How can a small protein grip a surface where charged side chains, hydrophobic patches and exposed backbone lie side by side? Covering polar groups costs them their water, so a binder must offer partners in return. The target here is NrdI, the class Ib ribonucleoside-diphosphate reductase assembly flavoprotein from Erysipelotrichales, and the binder is a 74-residue minibinder. All structures are computer models, and every effect on binding is predicted from them, not measured.

Target sequence: MKVVYASRTGNVQLMIDQLLISESLQIKTGKEIVSEPYLLFTYTDGYGEVPIEVSDFLTNNSNFIQGVIVSGDKGYGEAFCKAGDIISQEFDVPCLYRFENNGTDADVSAIQDIIDNV

Starting binder: GPPVKMRVRAKIDGDKLLIVFNVSNVDEEEALEFAEEWLRENYLDRYFEILVVREAGPGQWIVKVAIPKEGYEN

Co-folded model of the target and the binder:
């Protein structure tokens, strides 16, 4: 399964670095193109927003998204990981996992199982 | 100081063996030394490529390596 991710402050990057995957695609501009099934890893921007580079990427890459994994900050209450909910609803894909900030060892194990079994 | 801890996870991914070391109570150089010693003990002097060296927190380092399929079948 292809992994595509966005990371601004390193939270998502550290999760990706701990996964047993040989390669991944970082969304930097939103103009990247993916022509195979993929899982999207994103952070939550501002008060529960989809990051602009992720929104731009999905404009042209929605055909192959299989699910979203999202980082957030529980200090935002109802806005925690809301970017994942927005993407899930808009593109009709599951929000497969929600984790806080850079995650825990248990989060790494759970996410690795998701990647291995989708 | 506190003892060094190292957790190792591994998976075959296509034509490579991927190995992730999570090493605690070390600095960067020590993390690499522990990972490399583990690789020497388990894969002898097989070629490996370091993919990631990342500080995950104070004294905690992630080291990810790849061994080409030929390098781990012996």
């Amino acid at each position: 399964m292809k992994v595509v991710y966005a990371s601004r402050t390193g939270n998502v990057q550290l999760m990706i670095d701990q996964l047993l995957i040989s390669e991944s695609l970082q969304i930097k501009t939103g103009k990247e193109i993916v022509s195979e099934p993929y899982l999207l890893f994103t952070y939550t921007d501002g008060y529960g927003e989809v990051p602009i580079e992720v929104s731009d990427f999905l404009t042209n890459n929605s055909n192959f998204i299989q699910g979203v994994i999202v980082s957030g900050d529980k200090g935002y209450g109802e806005a925690f990981c809301k970017a994942g909910d927005i993407i899930s609803q808009e593109f009709d894909v599951p929000c497969l996992y929600r984790f806080e900030n850079n995650g825990t060892d248990a989060d790494v194990s759970a996410i690795q199982d998701i990647i291995d079994n989708v | 100081g506190p003892p060094v801890k190292m957790r190792v996870r591994a998976k075959i991914d296509g034509d490579k063996l991927l190995i992730v070391f999570n090493v605690s109570n070390v600095d960067e150089e020590e993390a690499l030394e522990f990972a490399e010693e583990w690789l020497r003990e388990n894969y002898l002097d097989r070629y490996f490529e370091i993919l990631v060296v990342r500080e995950a927190g104070p004294g905690q380092w992630i080291v990810k390596v790849a061994i080409p399929k030929e390098g781990y079948e012996n």

Each mutant is compared with the parent sequence, the best design up to that point. Mutations are always in the binder.

## Mutant 1

What follows from changing Arg9 to Glu and Lys64 to Tyr? The predicted effect is strongly negative, with no reliable bound model. In the parent, Arg9 on strand 1 hydrogen-bonds to the backbone of target Gln18. Lys64 on strand 4 bonds to the backbone of target Ile16, Asp17, Leu19 and Ile21. Backbone oxygens welcome positively charged donors, a role neither replacement can fill.

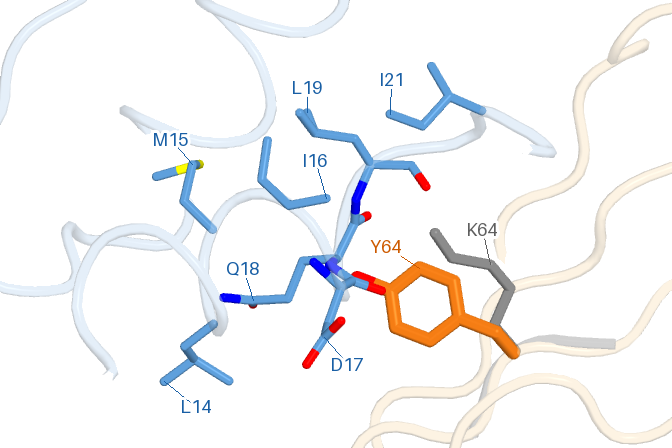
Lys64 to Tyr, laid onto the parent's pose, with the old side chain gray, the new one orange, and target residues including Ile16, Asp17, Leu19 and Ile21 blue. In every panel, a dashed line is a polar contact in that particular model; the text goes by what most predictions agree on, which may be fewer bonds.

## Mutant 2

How do Leu18 to Lys, Asn22 to Asp and Val52 to Tyr fare? They are expected to hurt badly, leaving the pose uncertain. Leu18 on strand 2 normally rests against target Leu20, Ile21 and Ser22, a largely hydrophobic patch that may reject a charge. Asp22 could also repel target Asp105, and Tyr52 could crowd target Asp17.

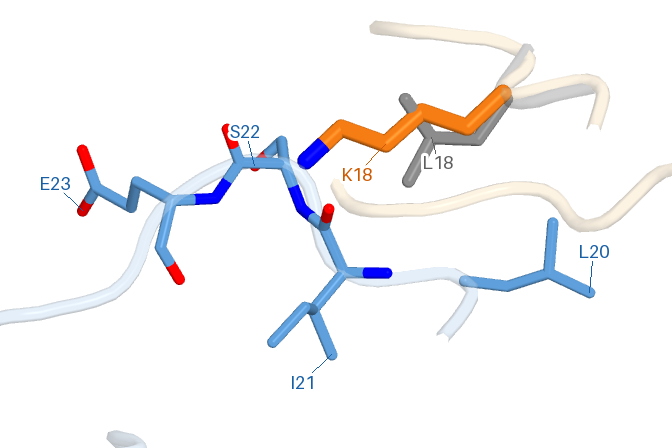
Leu18 to Lys, placed on the parent's pose beside target Leu20, Ile21 and Ser22.

## Mutant 3

What about Arg9 to Ser, Lys11 to Glu and Arg54 to Asn? The predicted effect is sharply negative, and no convincing complex forms. The parent's Lys11 makes a salt bridge with target Asp116, as Arg54 on strand 3 does with target Asp17. Removing these charges along with Arg9 probably spoils the match to an acidic surface.

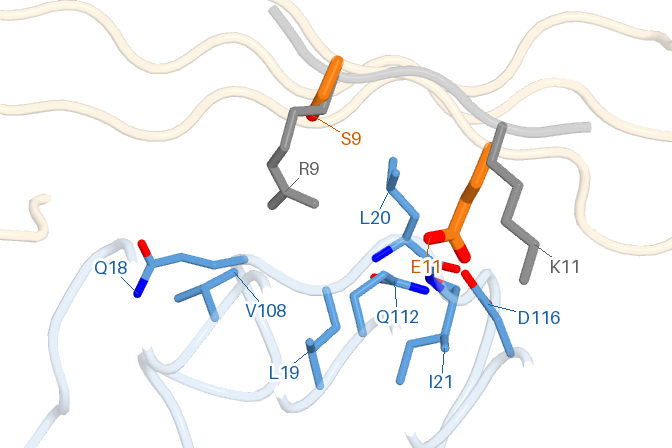
Arg9 to Ser and Lys11 to Glu, overlaid on the parent's pose near target Gln18, Leu20 and Asp116.

## Mutant 4

What do Ala10 to Thr, Asp13 to Glu and Glu55 to Gln do? Together they are expected to help. Like Asp13, Glu13 on strand 1 hydrogen-bonds to target Ser22, but it also reaches that residue's backbone and packs against target Ile21 and Ser22. Thr10 still only grazes target Leu20, Gln55 now brushes target Leu14, and Lys11 loses its packing on target Asp116. Glutamate's extra reach is a plausible cause, though not isolated. This mutant becomes the parent.

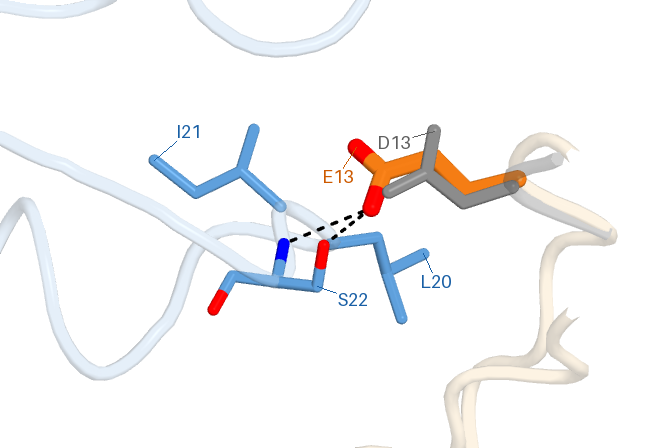
Asp13 to Glu beside target Leu20, Ile21 and Ser22.

## Mutant 5

Where do Lys16 to Leu, Leu18 to Trp and Arg54 to His lead? They are expected to hurt greatly, and the binder finds no dependable pose. Lys16 only skims target Ser22, so the others are likelier causes. Tryptophan may overfill Leu18's place, while the shorter, mostly neutral histidine is a poor salt-bridge partner for target Asp17.

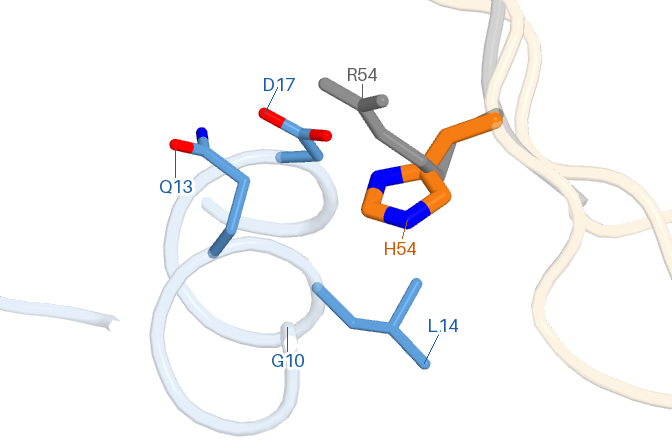
Arg54 to His near target Gln13, Leu14 and Asp17.

## Mutant 6

What happens with Leu18 to Val and Leu51 to Gly? The predicted effect is heavily negative. Val18 still meets target Leu20, Ile21 and Ser22, but position 51 loses its light touch on Ser22, and Lys64 loses its bond to the backbone of target Ile21. Smaller side chains may loosen the fit, and glycine may weaken strand 3.

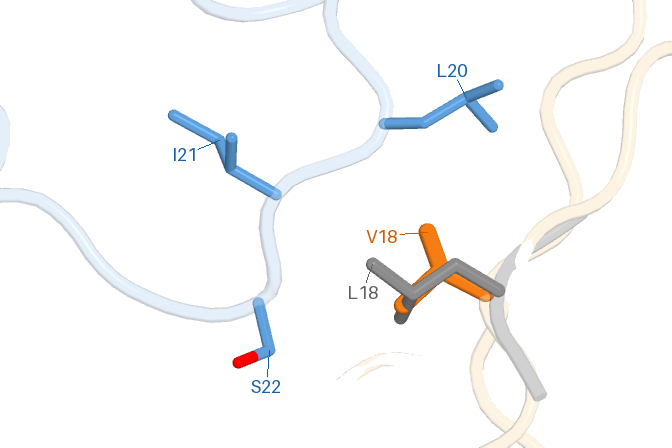
Leu18 to Val against target Leu20, Ile21 and Ser22.

## Mutant 7

How does the binder respond to Arg9 to His and Ala56 to Phe? The pair is expected to hurt severely, with no trustworthy placement on the target. Histidine may fall short of the Gln18 backbone that Arg9 reaches on the target. Ala56 on strand 3 sits against target Leu14, where a ring may not fit.

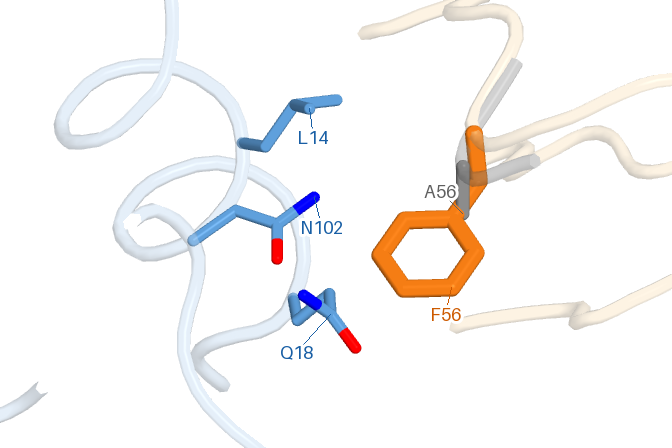
Ala56 to Phe near target Leu14, Gln18 and Asn102.

## Mutant 8

What comes of Lys16 to Val, Asn22 to Asp and Ile62 to Arg? The predicted effect is very negative, and the bound arrangement is unresolved. Ile62 on strand 4 packs against target Gln18, and a long, charged arginine may disrupt that fit. Asp22 again puts an acid near target Asp105.

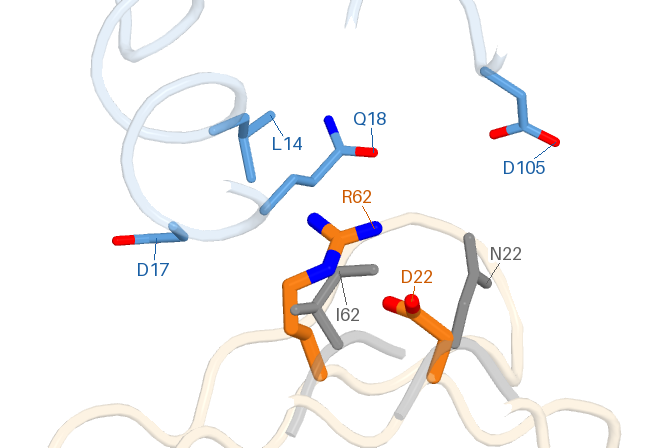
Ile62 to Arg and Asn22 to Asp near target Asp17, Gln18 and Asp105.

## Mutant 9

How do Ala56 to Trp and Ile62 to Asn compare with the parent? They are expected to hurt considerably, and no credible pose emerges. Tryptophan adds bulk where alanine meets target Leu14, while asparagine removes hydrophobic surface facing target Gln18. Either could be responsible.

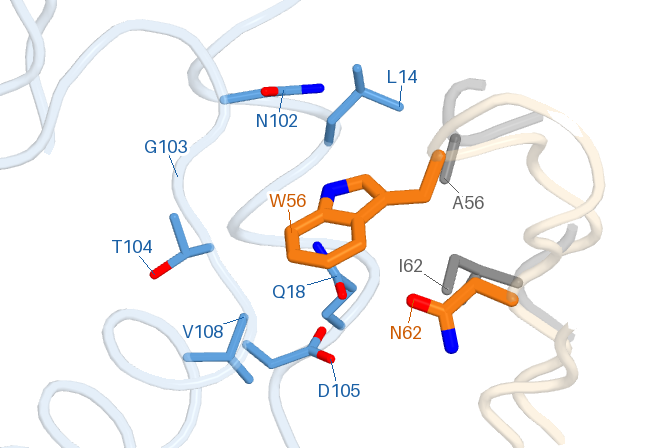
Ala56 to Trp and Ile62 to Asn around target Leu14, Gln18 and Asn102.

## Mutant 10

What is the effect of Thr10 to Leu and Lys11 to Leu? The prediction is strongly negative, without a reliable complex. Thr10 hardly meets the target, whereas Lys11 lies against target Leu20 and pairs with target Asp116. Leucine could imitate lysine's hydrocarbon stem but not its charge, which may explain the loss.

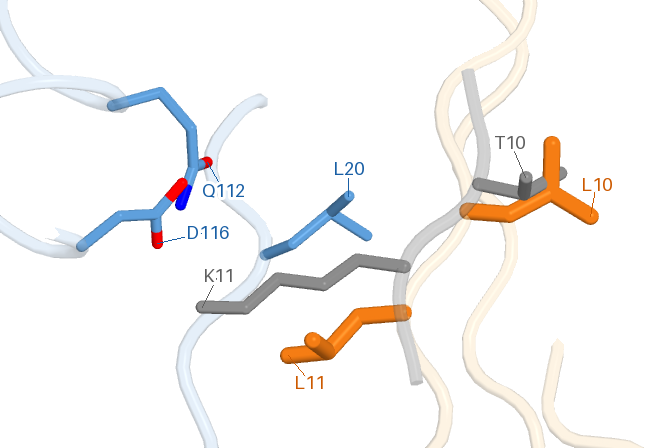
Lys11 to Leu and Thr10 to Leu near target Leu20, Gln112 and Asp116.

## Mutant 11

What do Lys16 to Ala and Lys64 to Gln bring? They are expected to hurt badly, leaving the docking uncertain. Lys16 is peripheral, so suspicion falls on position 64. Glutamine donates hydrogen bonds, but probably cannot replace a charged amine among the target's backbone oxygens.

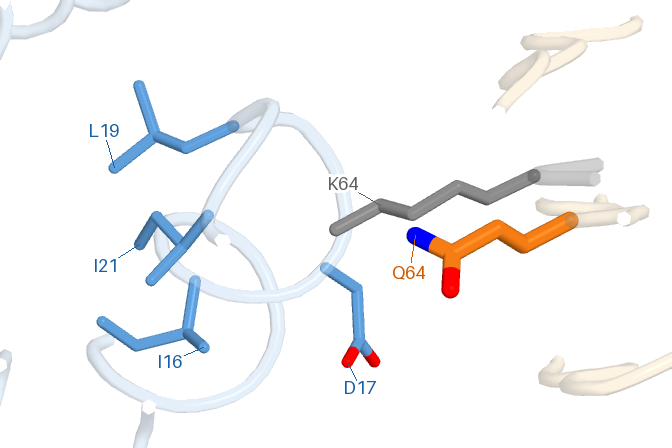
Lys64 to Gln beside target Ile16, Asp17, Leu19 and Ile21.

## Mutant 12

What happens on trimming Val20 to Ala and Ile62 to Val? The predicted effect is large and negative. Val20 on strand 2 packs against target Gln18 and Leu20, which Ala20 only grazes. Val62 keeps its contact with target Gln18, but Lys64 again loses the backbone of target Ile21. Snug central packing may help position that lysine.

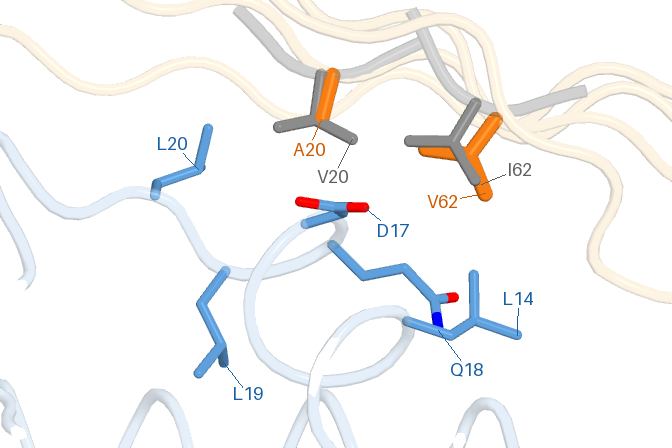
Ile62 to Val and Val20 to Ala facing target Asp17, Gln18 and Leu20.

## Mutant 13

How do Arg7 to Lys and Ile19 to Val fare? The predicted effect is positive. Lys7 on strand 1 keeps the salt bridge to target Asp105, though not arginine's packing against it. Val19, like isoleucine, only brushes target Leu20, while Leu51 gains packing on target Ser22. The binder may seat itself better, but neither mutation can be credited alone. Both enter the parent sequence.

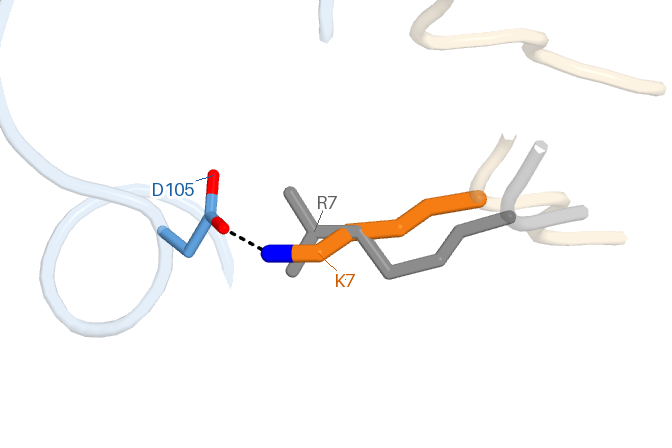
Arg7 to Lys beside target Asp105.

## Mutant 14

What follows from Lys16 to Leu and Tyr43 to Gly? They are expected to help, and both are carried forward. Leu16 on strand 2 lightly touches target Ser22, where Lys16 has no steady contact in this parent. Position 43, in a loop, stays clear of the interface with either residue. These contacts do not explain the gain, but Leu16 now seems an unlikely cause of mutant 5's result.

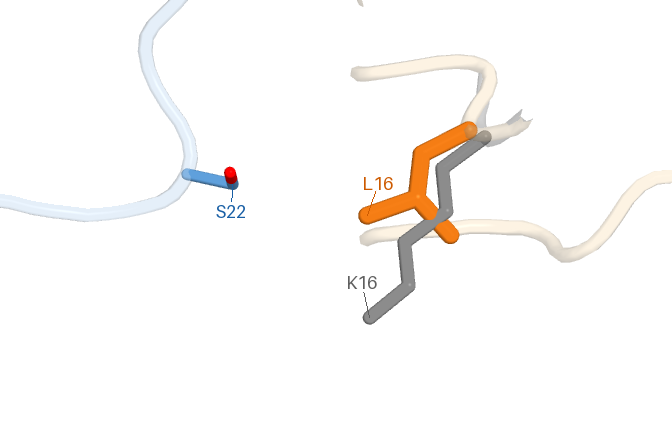
Lys16 to Leu near target Ser22.

## Mutant 15

What about Lys7 to Tyr, Glu13 to Asp and Lys64 to Asn? The predicted effect is steeply negative. Tyr7 gives up the salt bridge to target Asp105. Asp13 keeps the bonds to target Ser22 but leaves target Ile21, and Leu51 no longer packs on Ser22. Of Lys64's backbone partners, Asn64 retains only target Asp17. Lost charge and shorter reach probably both matter.

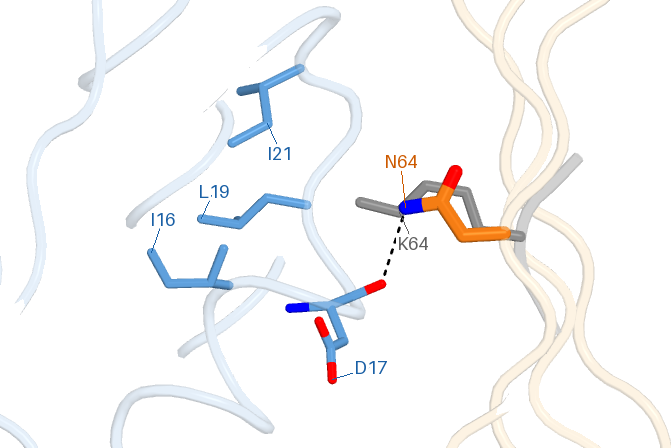
Lys64 to Asn near target Ile16, Asp17, Leu19 and Ile21.

## Mutant 16

Where do Lys11 to Ile, Glu13 to Met and Lys64 to Tyr lead? They are expected to hurt greatly, and the model yields no convincing pose. The parent's residues pair with target Asp116, Ser22 and the backbone around Asp17, respectively. More hydrophobic replacements probably leave those polar groups unsatisfied.

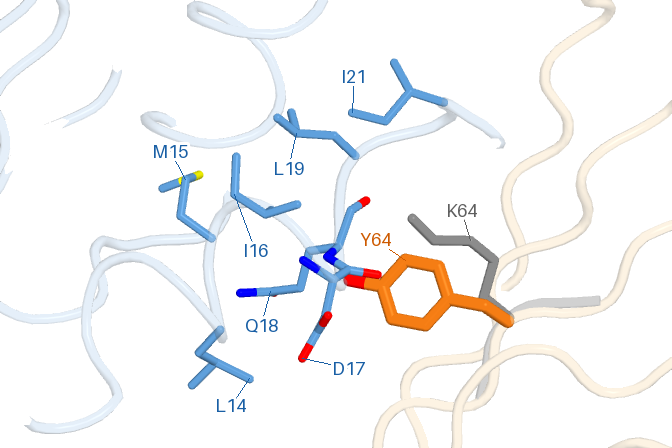
Lys64 to Tyr, superimposed on the parent's pose near target Ile16, Asp17, Leu19 and Ile21.

## The resulting design

Mutant 14 is the best overall, with a confidently modelled interface and a predicted effect that is strongly positive relative to the start. It carries Lys7, Thr10, Glu13, Leu16, Val19, Gly43 and Gln55.

Final binder: GPPVKMKVRTKIEGDLLLVVFNVSNVDEEEALEFAEEWLRENGLDRYFEILVVRQAGPGQWIVKVAIPKEGYEN

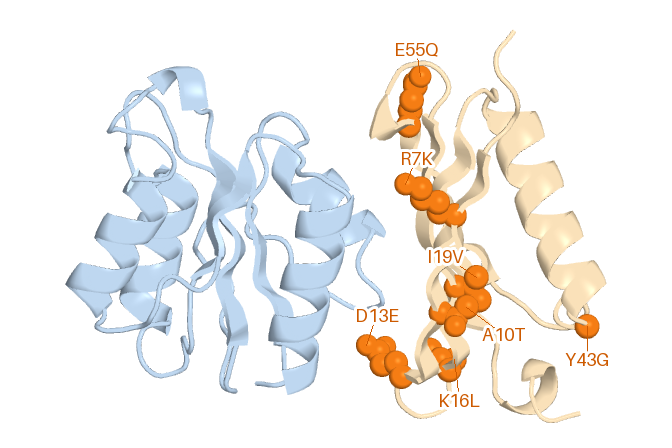
The final complex, with the target pale blue, the binder pale orange and side chains that differ from the start as orange spheres.

## What this target wants

The predictions favor a binder sheet that combines positive charges with closely fitted aliphatic side chains. Lys64 supplies a charged donor to the backbone of target Ile16, Asp17, Leu19 and Ile21, and Arg9 does so for target Gln18. Lys7, Lys11 and Arg54 pair with target Asp105, Asp116 and Asp17, respectively, while Glu13 offers a long hydrogen-bond acceptor to target Ser22.

For packing, the models favor Leu18 and Val20 over target Leu20, Ile62 against target Gln18, Val52 against target Asp17, Leu51 against target Ser22, and a small Ala56 beside target Leu14. They disfavor removing the interface's positive charges, placing rings or polar groups at the packing positions, and trimming the central hydrophobic residues. Because every mutant combines mutations, each single-position preference remains an inference.